Side-chain swaps in a minibinder against a fungal START domain protein

The surface this binder covers is pieced together from a stretch of helix, several neighbouring strands, an exposed loop and the tail of the target chain. The target is a START domain-containing protein from Agaricomycetes, and the binder is a 93-residue miniprotein that faces it with its second and third helices. Nothing here was measured in a binding experiment; every structure and outcome comes from a computed prediction.

Target sequence: MATIDQLDLSPEHEPTAHGIEAFEKVEQEIKQAILASRRDWDKHEPKMWSLARDTSDQDLVAFTTKDDLVVIRSAVTSYGPIILGKIRIRAIQLDSAGNLAPGHSVEKDTHGKIKVATKHGKIDDDLYGFIFVRIHDPPGEGVENIKFHSIFTDEGKDAKGELNGLYRAIQPNSKPLEFFNE

Starting binder sequence: GEEEAARIMAELREVARRAERVLRKGEKTGELPYHFRQKLNNFLEDAEFLFERFARAKRGEGPSMADVARAAAADRQRALRILRDIHRKYGIN

This is the structural model for those sequences.
Amino acid sequence: MATIDQLDLSPEHEPTAHGIEAFEKVEQEIKQAILASRRDWDKHEPKMWSLARDTSDQDLVAFTTKDDLVVIRSAVTSYGPIILGKIRIRAIQLDSAGNLAPGHSVEKDTHGKIKVATKHGKIDDDLYGFIFVRIHDPPGEGVENIKFHSIFTDEGKDAKGELNGLYRAIQPNSKPLEFFNE
Amino acid sequence: GEEEAARIMAELREVARRAERVLRKGEKTGELPYHFRQKLNNFLEDAEFLFERFARAKRGEGPSMADVARAAAADRQRALRILRDIHRKYGIN
């Protein structure tokens, strides 16, 4: 018997027009969830936002769906239709091992947008951190019923099925966007 | 069969009531951090979807009762882990 997270999850693909609209509807909720979660970081889950330790609130949530939602996946689950999204956090630069890149700084253009490095005309996503978001897409017209659900925290299980205790919100580009139910 | 699935759903509802109680106590005391409140709220939302889908399955609509019950058992185990962690770290039960 397949588990709930094995059913018909689409391949990673660029956001559709519907995906853009859906994530735009909940963009402010996502930003508020990030800031609320970070506020508790030093008290309870010190590794949760450690890769954002040098990042201001403003820069941490400077992303926009249009510019920074890089891929989505969709599925129909026992909870109904869902969309998973991978959102670039431009202010967080990582090295090849997934740690904060030494000496990085946030540079902004003349319009106040955080500058990103490019490779072959595209943003070099290997240099940045991401968050993974789950939203629910219940039946209805357009994005009327879209609901923000959660941010991936990488609770994972080891080979014995035990929680591995990572509790990290910022993911490297190499981390695949998988179904999560935390 | 149907009796077993209903028992599993009742067990899910019992854990959902515990999660609601822990959320209320955490709100009152201010001692339950956002991360754990988010996990409990997500569980409660997921449970509500499963209760609705189980009712539909009993009417012969949509997924099988067995599929819903399997998701419910998994969600119950997830919630029990969360509640255990909260009790261990903050003394709330």

Each mutant makes one swap in the incumbent, the best design so far, and is compared with it. All swaps are in the binder, and the starting design is the initial incumbent.

What does Asp85Ile do on helix 3, where the aspartate only grazes target Tyr167? The swap is predicted to be tolerated, and the incumbent stays. Isoleucine rests against target Leu163, and elsewhere binder Asp46 settles against target His149. Pairing two aliphatic side chains is reasonable chemistry, but this contact may be too peripheral to count for much.

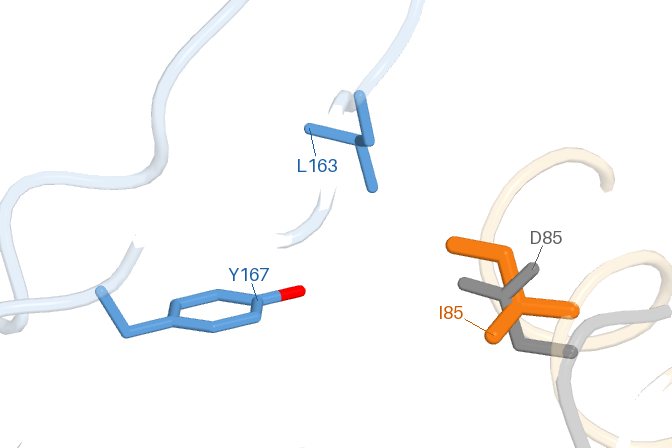
Asp85Ile, with the old side chain in gray, the new one in orange, and target Leu163 and Tyr167 in blue. Only one of the repeated predictions is pictured each time, with dashes for its possible hydrogen bonds; only those that persist from model to model count as bonds in the text.

How does Phe49Trp fare on helix 2, where the phenylalanine lies against target Tyr79 and His136? It comes out level in the prediction and is not kept. Tryptophan touches the same residues, while a hydrogen bond to the backbone of target Glu182 passes from binder Lys39 to binder Asn42. The site seems to have room for a larger aromatic ring without rewarding it.

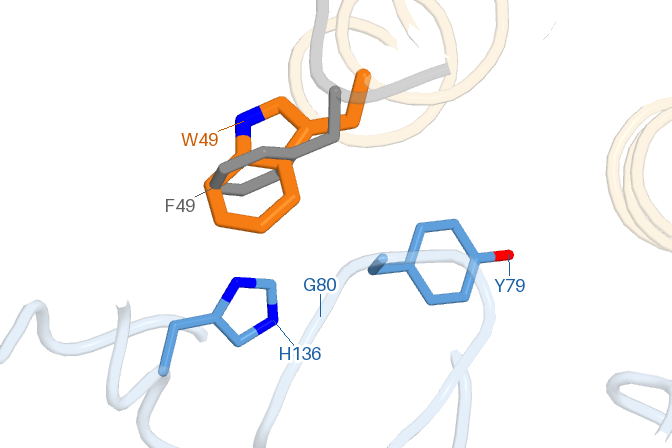
Phe49Trp beside target Tyr79, Gly80 and His136.

What follows from Glu45Tyr, which replaces a helix 2 glutamate in faint contact with target Lys147 and His149? The predicted effect is neutral, so the glutamate remains. Tyrosine lies more fully against both residues, but binder Lys39 loses its bond to the backbone of target Glu182, and binder Leu50 parts from target Ser78. The gains and losses may simply cancel.

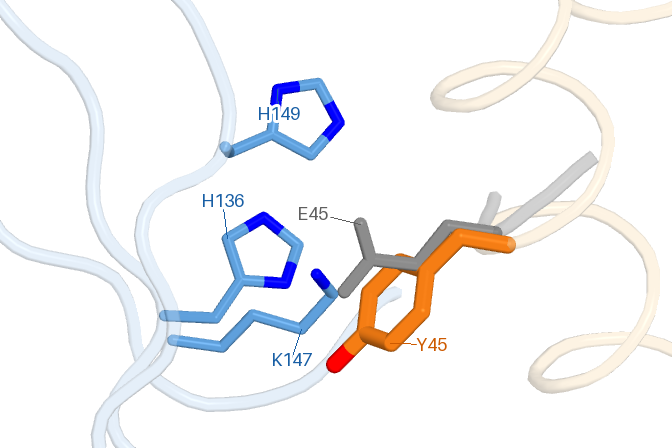
Glu45Tyr with target His136, Lys147 and His149.

Binder Tyr34, at the start of helix 2, covers Ala33, Ala36 and Ser37 of the target helix and hydrogen bonds through its backbone to target Asp40, so what does Tyr34Leu do? It is predicted to be damaging, and tyrosine stays. The mutant cannot be placed reliably on the target, leaving no new contacts to read. Leucine is hydrophobic, but it probably cannot cover these small residues as a broad, flat ring does.

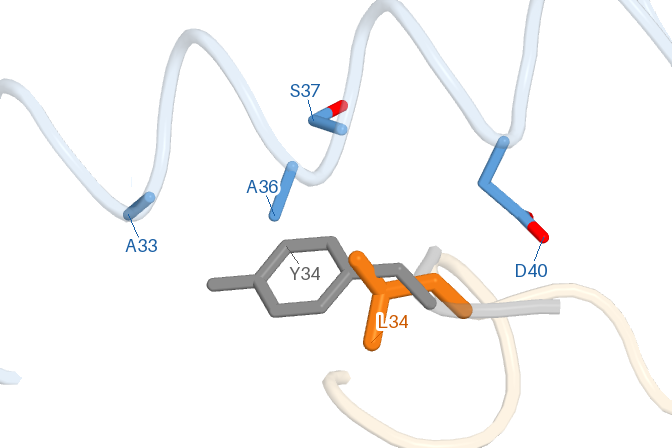
Tyr34Leu next to target Ala33, Ala36, Ser37 and Asp40.

What about Asp75Val on helix 3, where the aspartate leans on target Tyr79 and hydrogen bonds to both it and target Asn181? This mutant comes out behind in the prediction and is dropped. No dependable arrangement of the complex emerges. Valine is similar in size but has no side-chain oxygens, so it likely leaves those polar target groups without a partner.

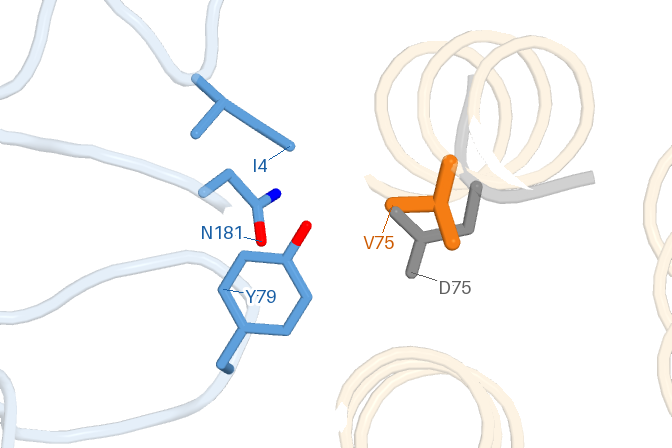
Asp75Val among target Ile4, Tyr79 and Asn181.

How does Tyr34Asp compare, putting a short acid in place of the ring that covers target Ala33, Ala36 and Ser37? The predicted effect is negative, and the incumbent stands. The binder's position becomes uncertain. A carboxylate could be repelled by target Asp40, but since uncharged leucine also falls behind, loss of the tyrosine's broad contact is the simpler explanation for both.

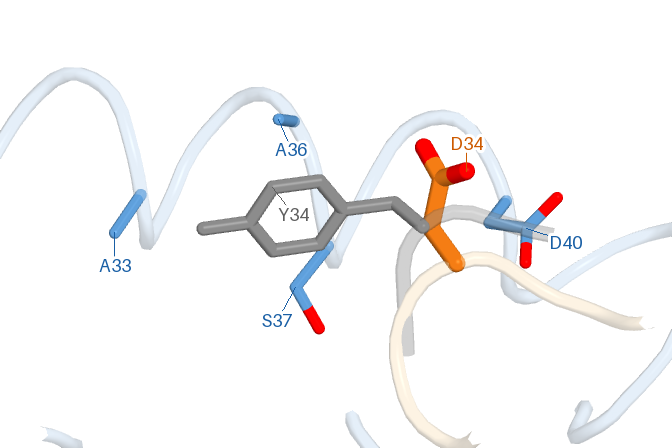
Tyr34Asp with target Ala33, Ala36, Ser37 and Asp40.

What happens with Ala71Gln, at a helix 3 alanine that just brushes target Ile4 and Ser78? The swap is predicted to be advantageous, and this mutant becomes the incumbent. Glutamine reaches Ser78 and Tyr79 in the target loop and hydrogen bonds to the tyrosine. Binder Arg78 also trades its bond to target Asn181 for a salt bridge with target Glu155 and a bond to the backbone of target Glu182. The gain plausibly comes from spanning a gap with a side chain whose polar tip finds a partner.

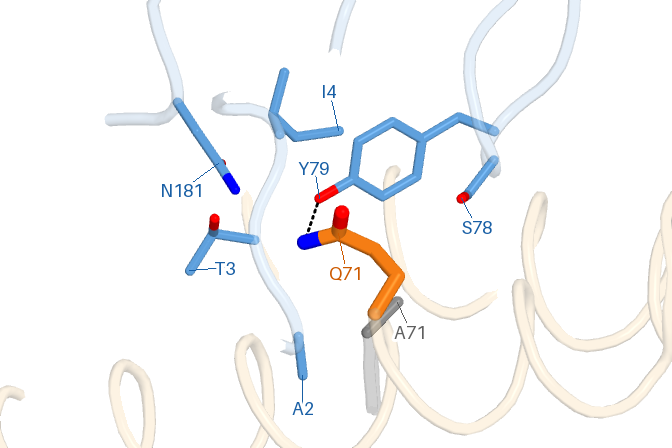
Ala71Gln near target Ile4, Ser78, Tyr79 and Asn181.

How does Asp75Leu fare, given the aspartate's hydrogen bonds to target Tyr79 and Asn181? It comes out far behind in the prediction, so aspartate is retained. The modelled complex is too uncertain to yield contacts. With both valine and leucine losing ground, the position appears to need hydrogen bonding that a hydrocarbon side chain cannot supply.

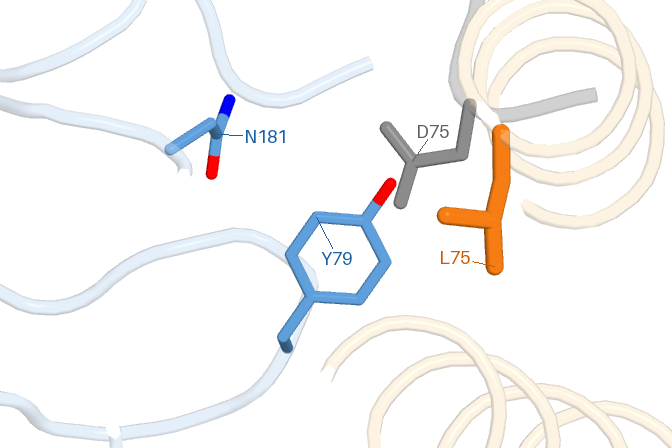
Asp75Leu beside target Tyr79 and Asn181.

What does Arg53Gln do on helix 2, where the arginine bonds to the backbone of target Thr77 and Ser78 and lies over target Tyr79 and Gly80? The predicted effect is positive, and the swap joins Ala71Gln in the incumbent. Glutamine stays against Tyr79 and Gly80 but gives up the backbone bonds, and binder Arg78 loses its links to target Glu155 and Glu182. The contacts do not explain the gain. One possibility is that a long, charged side chain costs more to immobilize and strip of water here than its bonds repay.

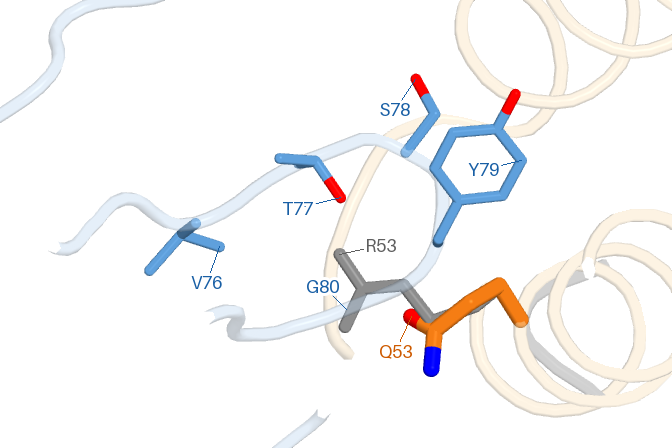
Arg53Gln along target Val76, Thr77, Ser78, Tyr79 and Gly80.

Binder Arg70 on helix 3 makes no lasting contact with the target, so what comes of Arg70Tyr? It is predicted to be severely damaging and is discarded. Tyrosine meets target Thr3, and the binder shifts on the surface. Binder His35 and Phe36 find new partners, while binder Lys39 loses its salt bridge to target Glu155 and binder Gln53 leaves target Tyr79. The new ring may draw the binder toward a poorer overall fit.

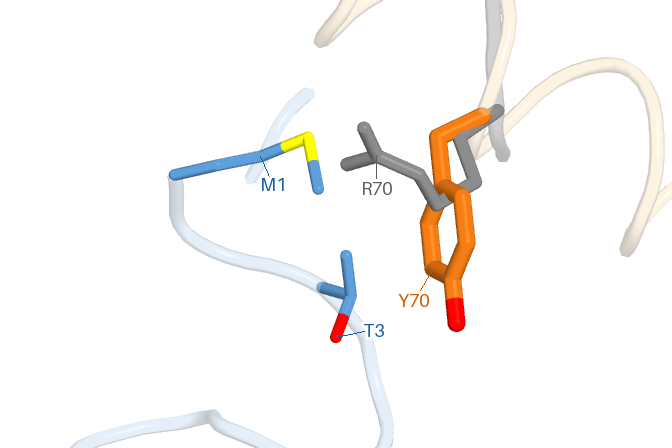
Arg70Tyr with target Met1 and Thr3.

What is the effect of Glu45Lys, a charge reversal at a glutamate that now rests on target His149? The mutant comes out ahead in the prediction and takes over as the incumbent. Lysine keeps that contact and adds a hydrogen bond to the histidine's backbone. Tyrosine also removed the negative charge, on an earlier incumbent and without benefit, so the likely advantage is a long, flexible amine that can reach a backbone carbonyl on the target strand.

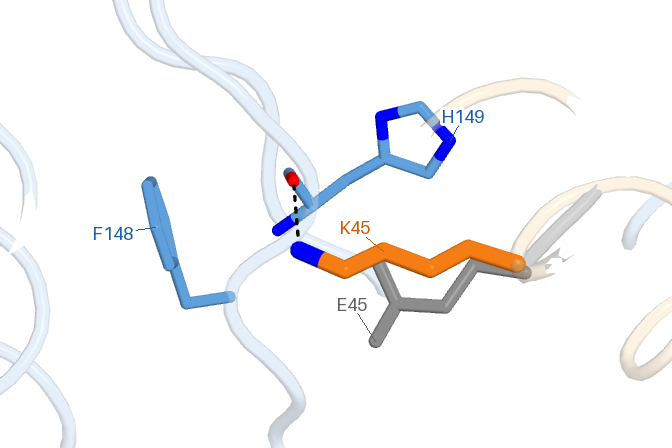
Glu45Lys beside target Phe148 and His149.

How does Leu50Arg turn out on helix 2, where the leucine sits against target Ser78 and Tyr79? The predicted effect is strongly negative, and leucine stays. Arginine touches the same residues and even hydrogen bonds to the serine's side chain and backbone. However, the binder moves, separating its Phe49 from target His136 and Lys147 and its Gln53 from target Tyr79. Fitting a longer, charged residue into this spot probably comes at the expense of the surrounding packing.

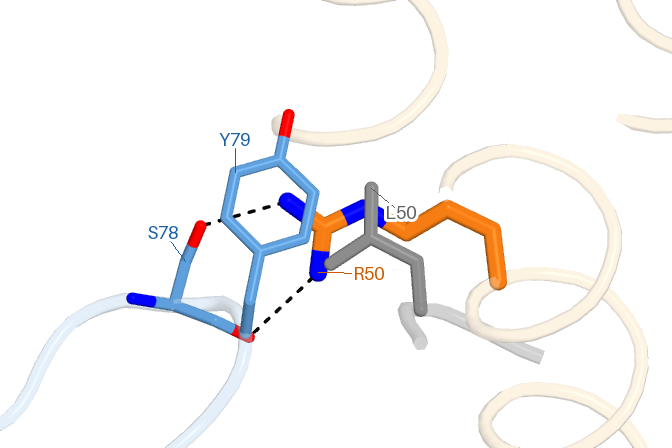
Leu50Arg next to target Ser78 and Tyr79.

What changes with Asp67Ser, at a helix 3 residue whose backbone hydrogen bonds to target Ser78? The swap is predicted to be tolerated but is not carried forward. Serine preserves the backbone bond and adds one from its hydroxyl to the same residue. The extra bond may be worth little more than the bond to water it would replace.

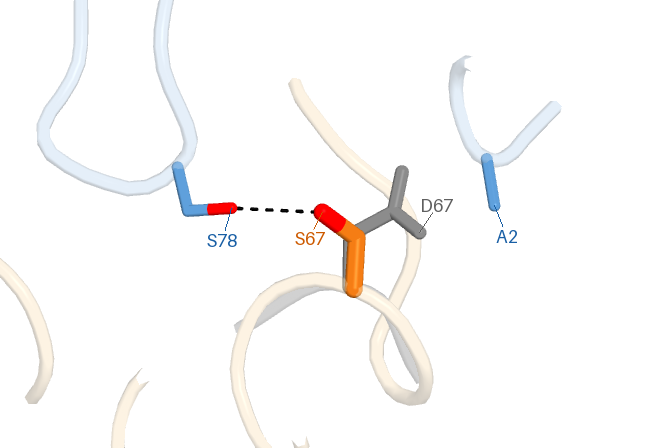
Asp67Ser with target Ala2 and Ser78.

Where does Gln53Ser land, shortening the side chain that lies over target Tyr79 and Gly80? It draws level in the prediction, and the incumbent keeps glutamine. Serine exchanges that packing for a hydrogen bond to the backbone of target Ser78, while binder Arg56 reaches target Pro139 and binder Gln71 reaches target Ile4. That two neutral polar residues do equally well suggests the earlier gain came mainly from removing arginine.

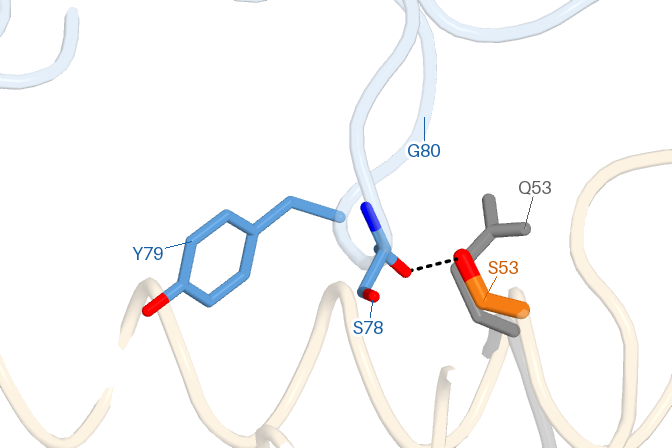
Gln53Ser beside target Ser78, Tyr79 and Gly80.

What does Glu20Arg do on helix 1, where the glutamate has no regular partner on the target? The predicted effect is negligible, and the incumbent is unchanged. Arginine finds no partner either. The position is presumably too far from the interface for its charge to matter.

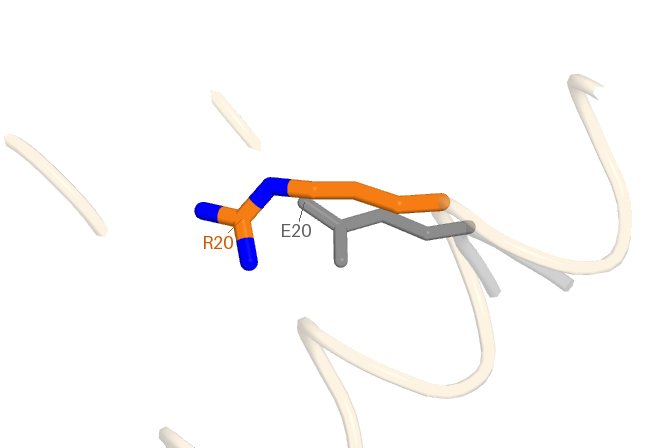
Glu20Arg, with no target residue near enough to be drawn.

How does Arg78Tyr fare on helix 3, where the arginine currently hydrogen bonds to target Asn181? It is predicted to be tolerated, without displacing the incumbent. Tyrosine lies against target Met1 and Ala2 and bonds to the methionine's backbone. Among other adjustments, binder Asp46 picks up a bond to target Asn181, and binder Pro63 leaves target Ser78. One set of contacts seems to stand in for another of similar value.

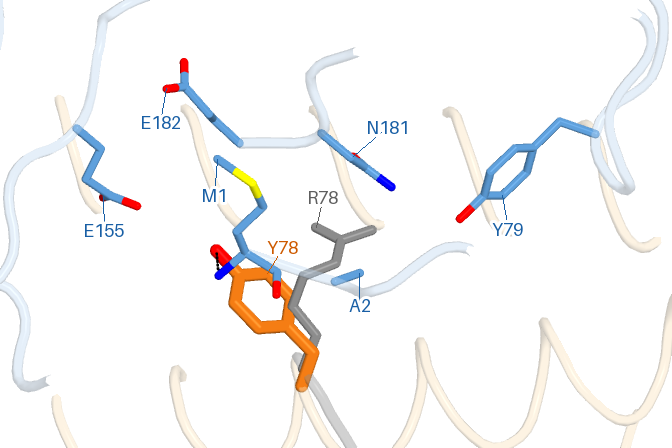
Arg78Tyr among target Met1, Ala2, Glu155, Asn181 and Glu182.

What comes of Pro63Asn in the loop between helices 2 and 3, where the proline touches target Ser78? The mutant comes out about even in the prediction, so proline remains. Asparagine hydrogen bonds to the backbone of target Thr77 instead. This part of the binder apparently accepts either a small nonpolar contact or a polar one.

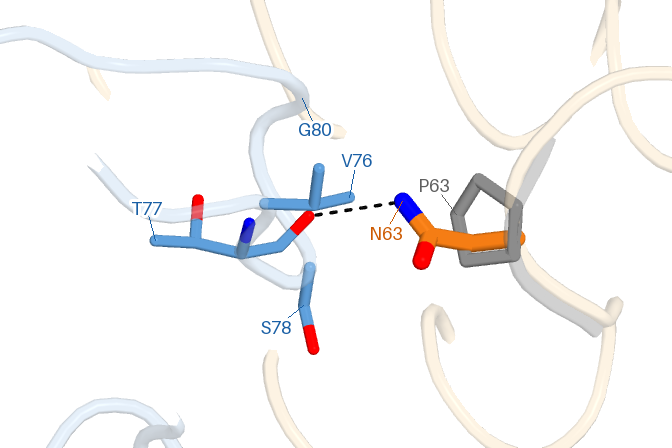
Pro63Asn near target Val76, Thr77, Ser78 and Gly80.

The best design overall carries Ala71Gln, Arg53Gln and Glu45Lys. It comes out far ahead of the starting design in the prediction, and its interface is modelled with confidence.

Final binder sequence: GEEEAARIMAELREVARRAERVLRKGEKTGELPYHFRQKLNNFLKDAEFLFEQFARAKRGEGPSMADVARQAAADRQRALRILRDIHRKYGIN

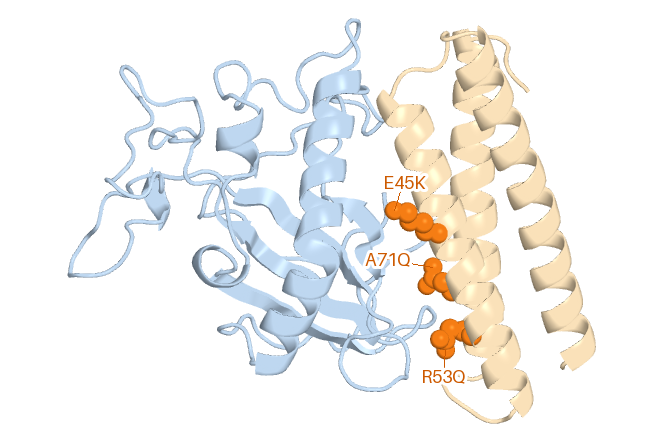
The whole final complex, with the target in pale blue, the binder in pale orange and the side chains that differ from the start as orange spheres.

What, then, does this target want from a binder? The predictions favor surrounding target Tyr79 with both packing and hydrogen bonds. On binder helix 2, that means an aromatic ring at 49, leucine at 50 and a neutral polar residue such as glutamine or serine at 53. On helix 3, it means glutamine at 71 and aspartate at 75, each bonding to the tyrosine. They also favor lysine at binder position 45 to reach the backbone of target His149, and tyrosine at 34 to cover the target helix. Binder Asp46 and Lys39 form modelled salt bridges with target Arg134 and Glu155, respectively, though no swap tests them.

Binder positions 20, 63, 67, 78 and 85 each accept the one alternative tried, with no predicted gain. The predictions argue against leucine or aspartate at 34, aliphatic residues at 75, arginine at 50 or 53, and tyrosine at 70. More broadly, they favor side chains that reach the target from where the binder already sits over those whose new contacts come with a shift of the whole binder.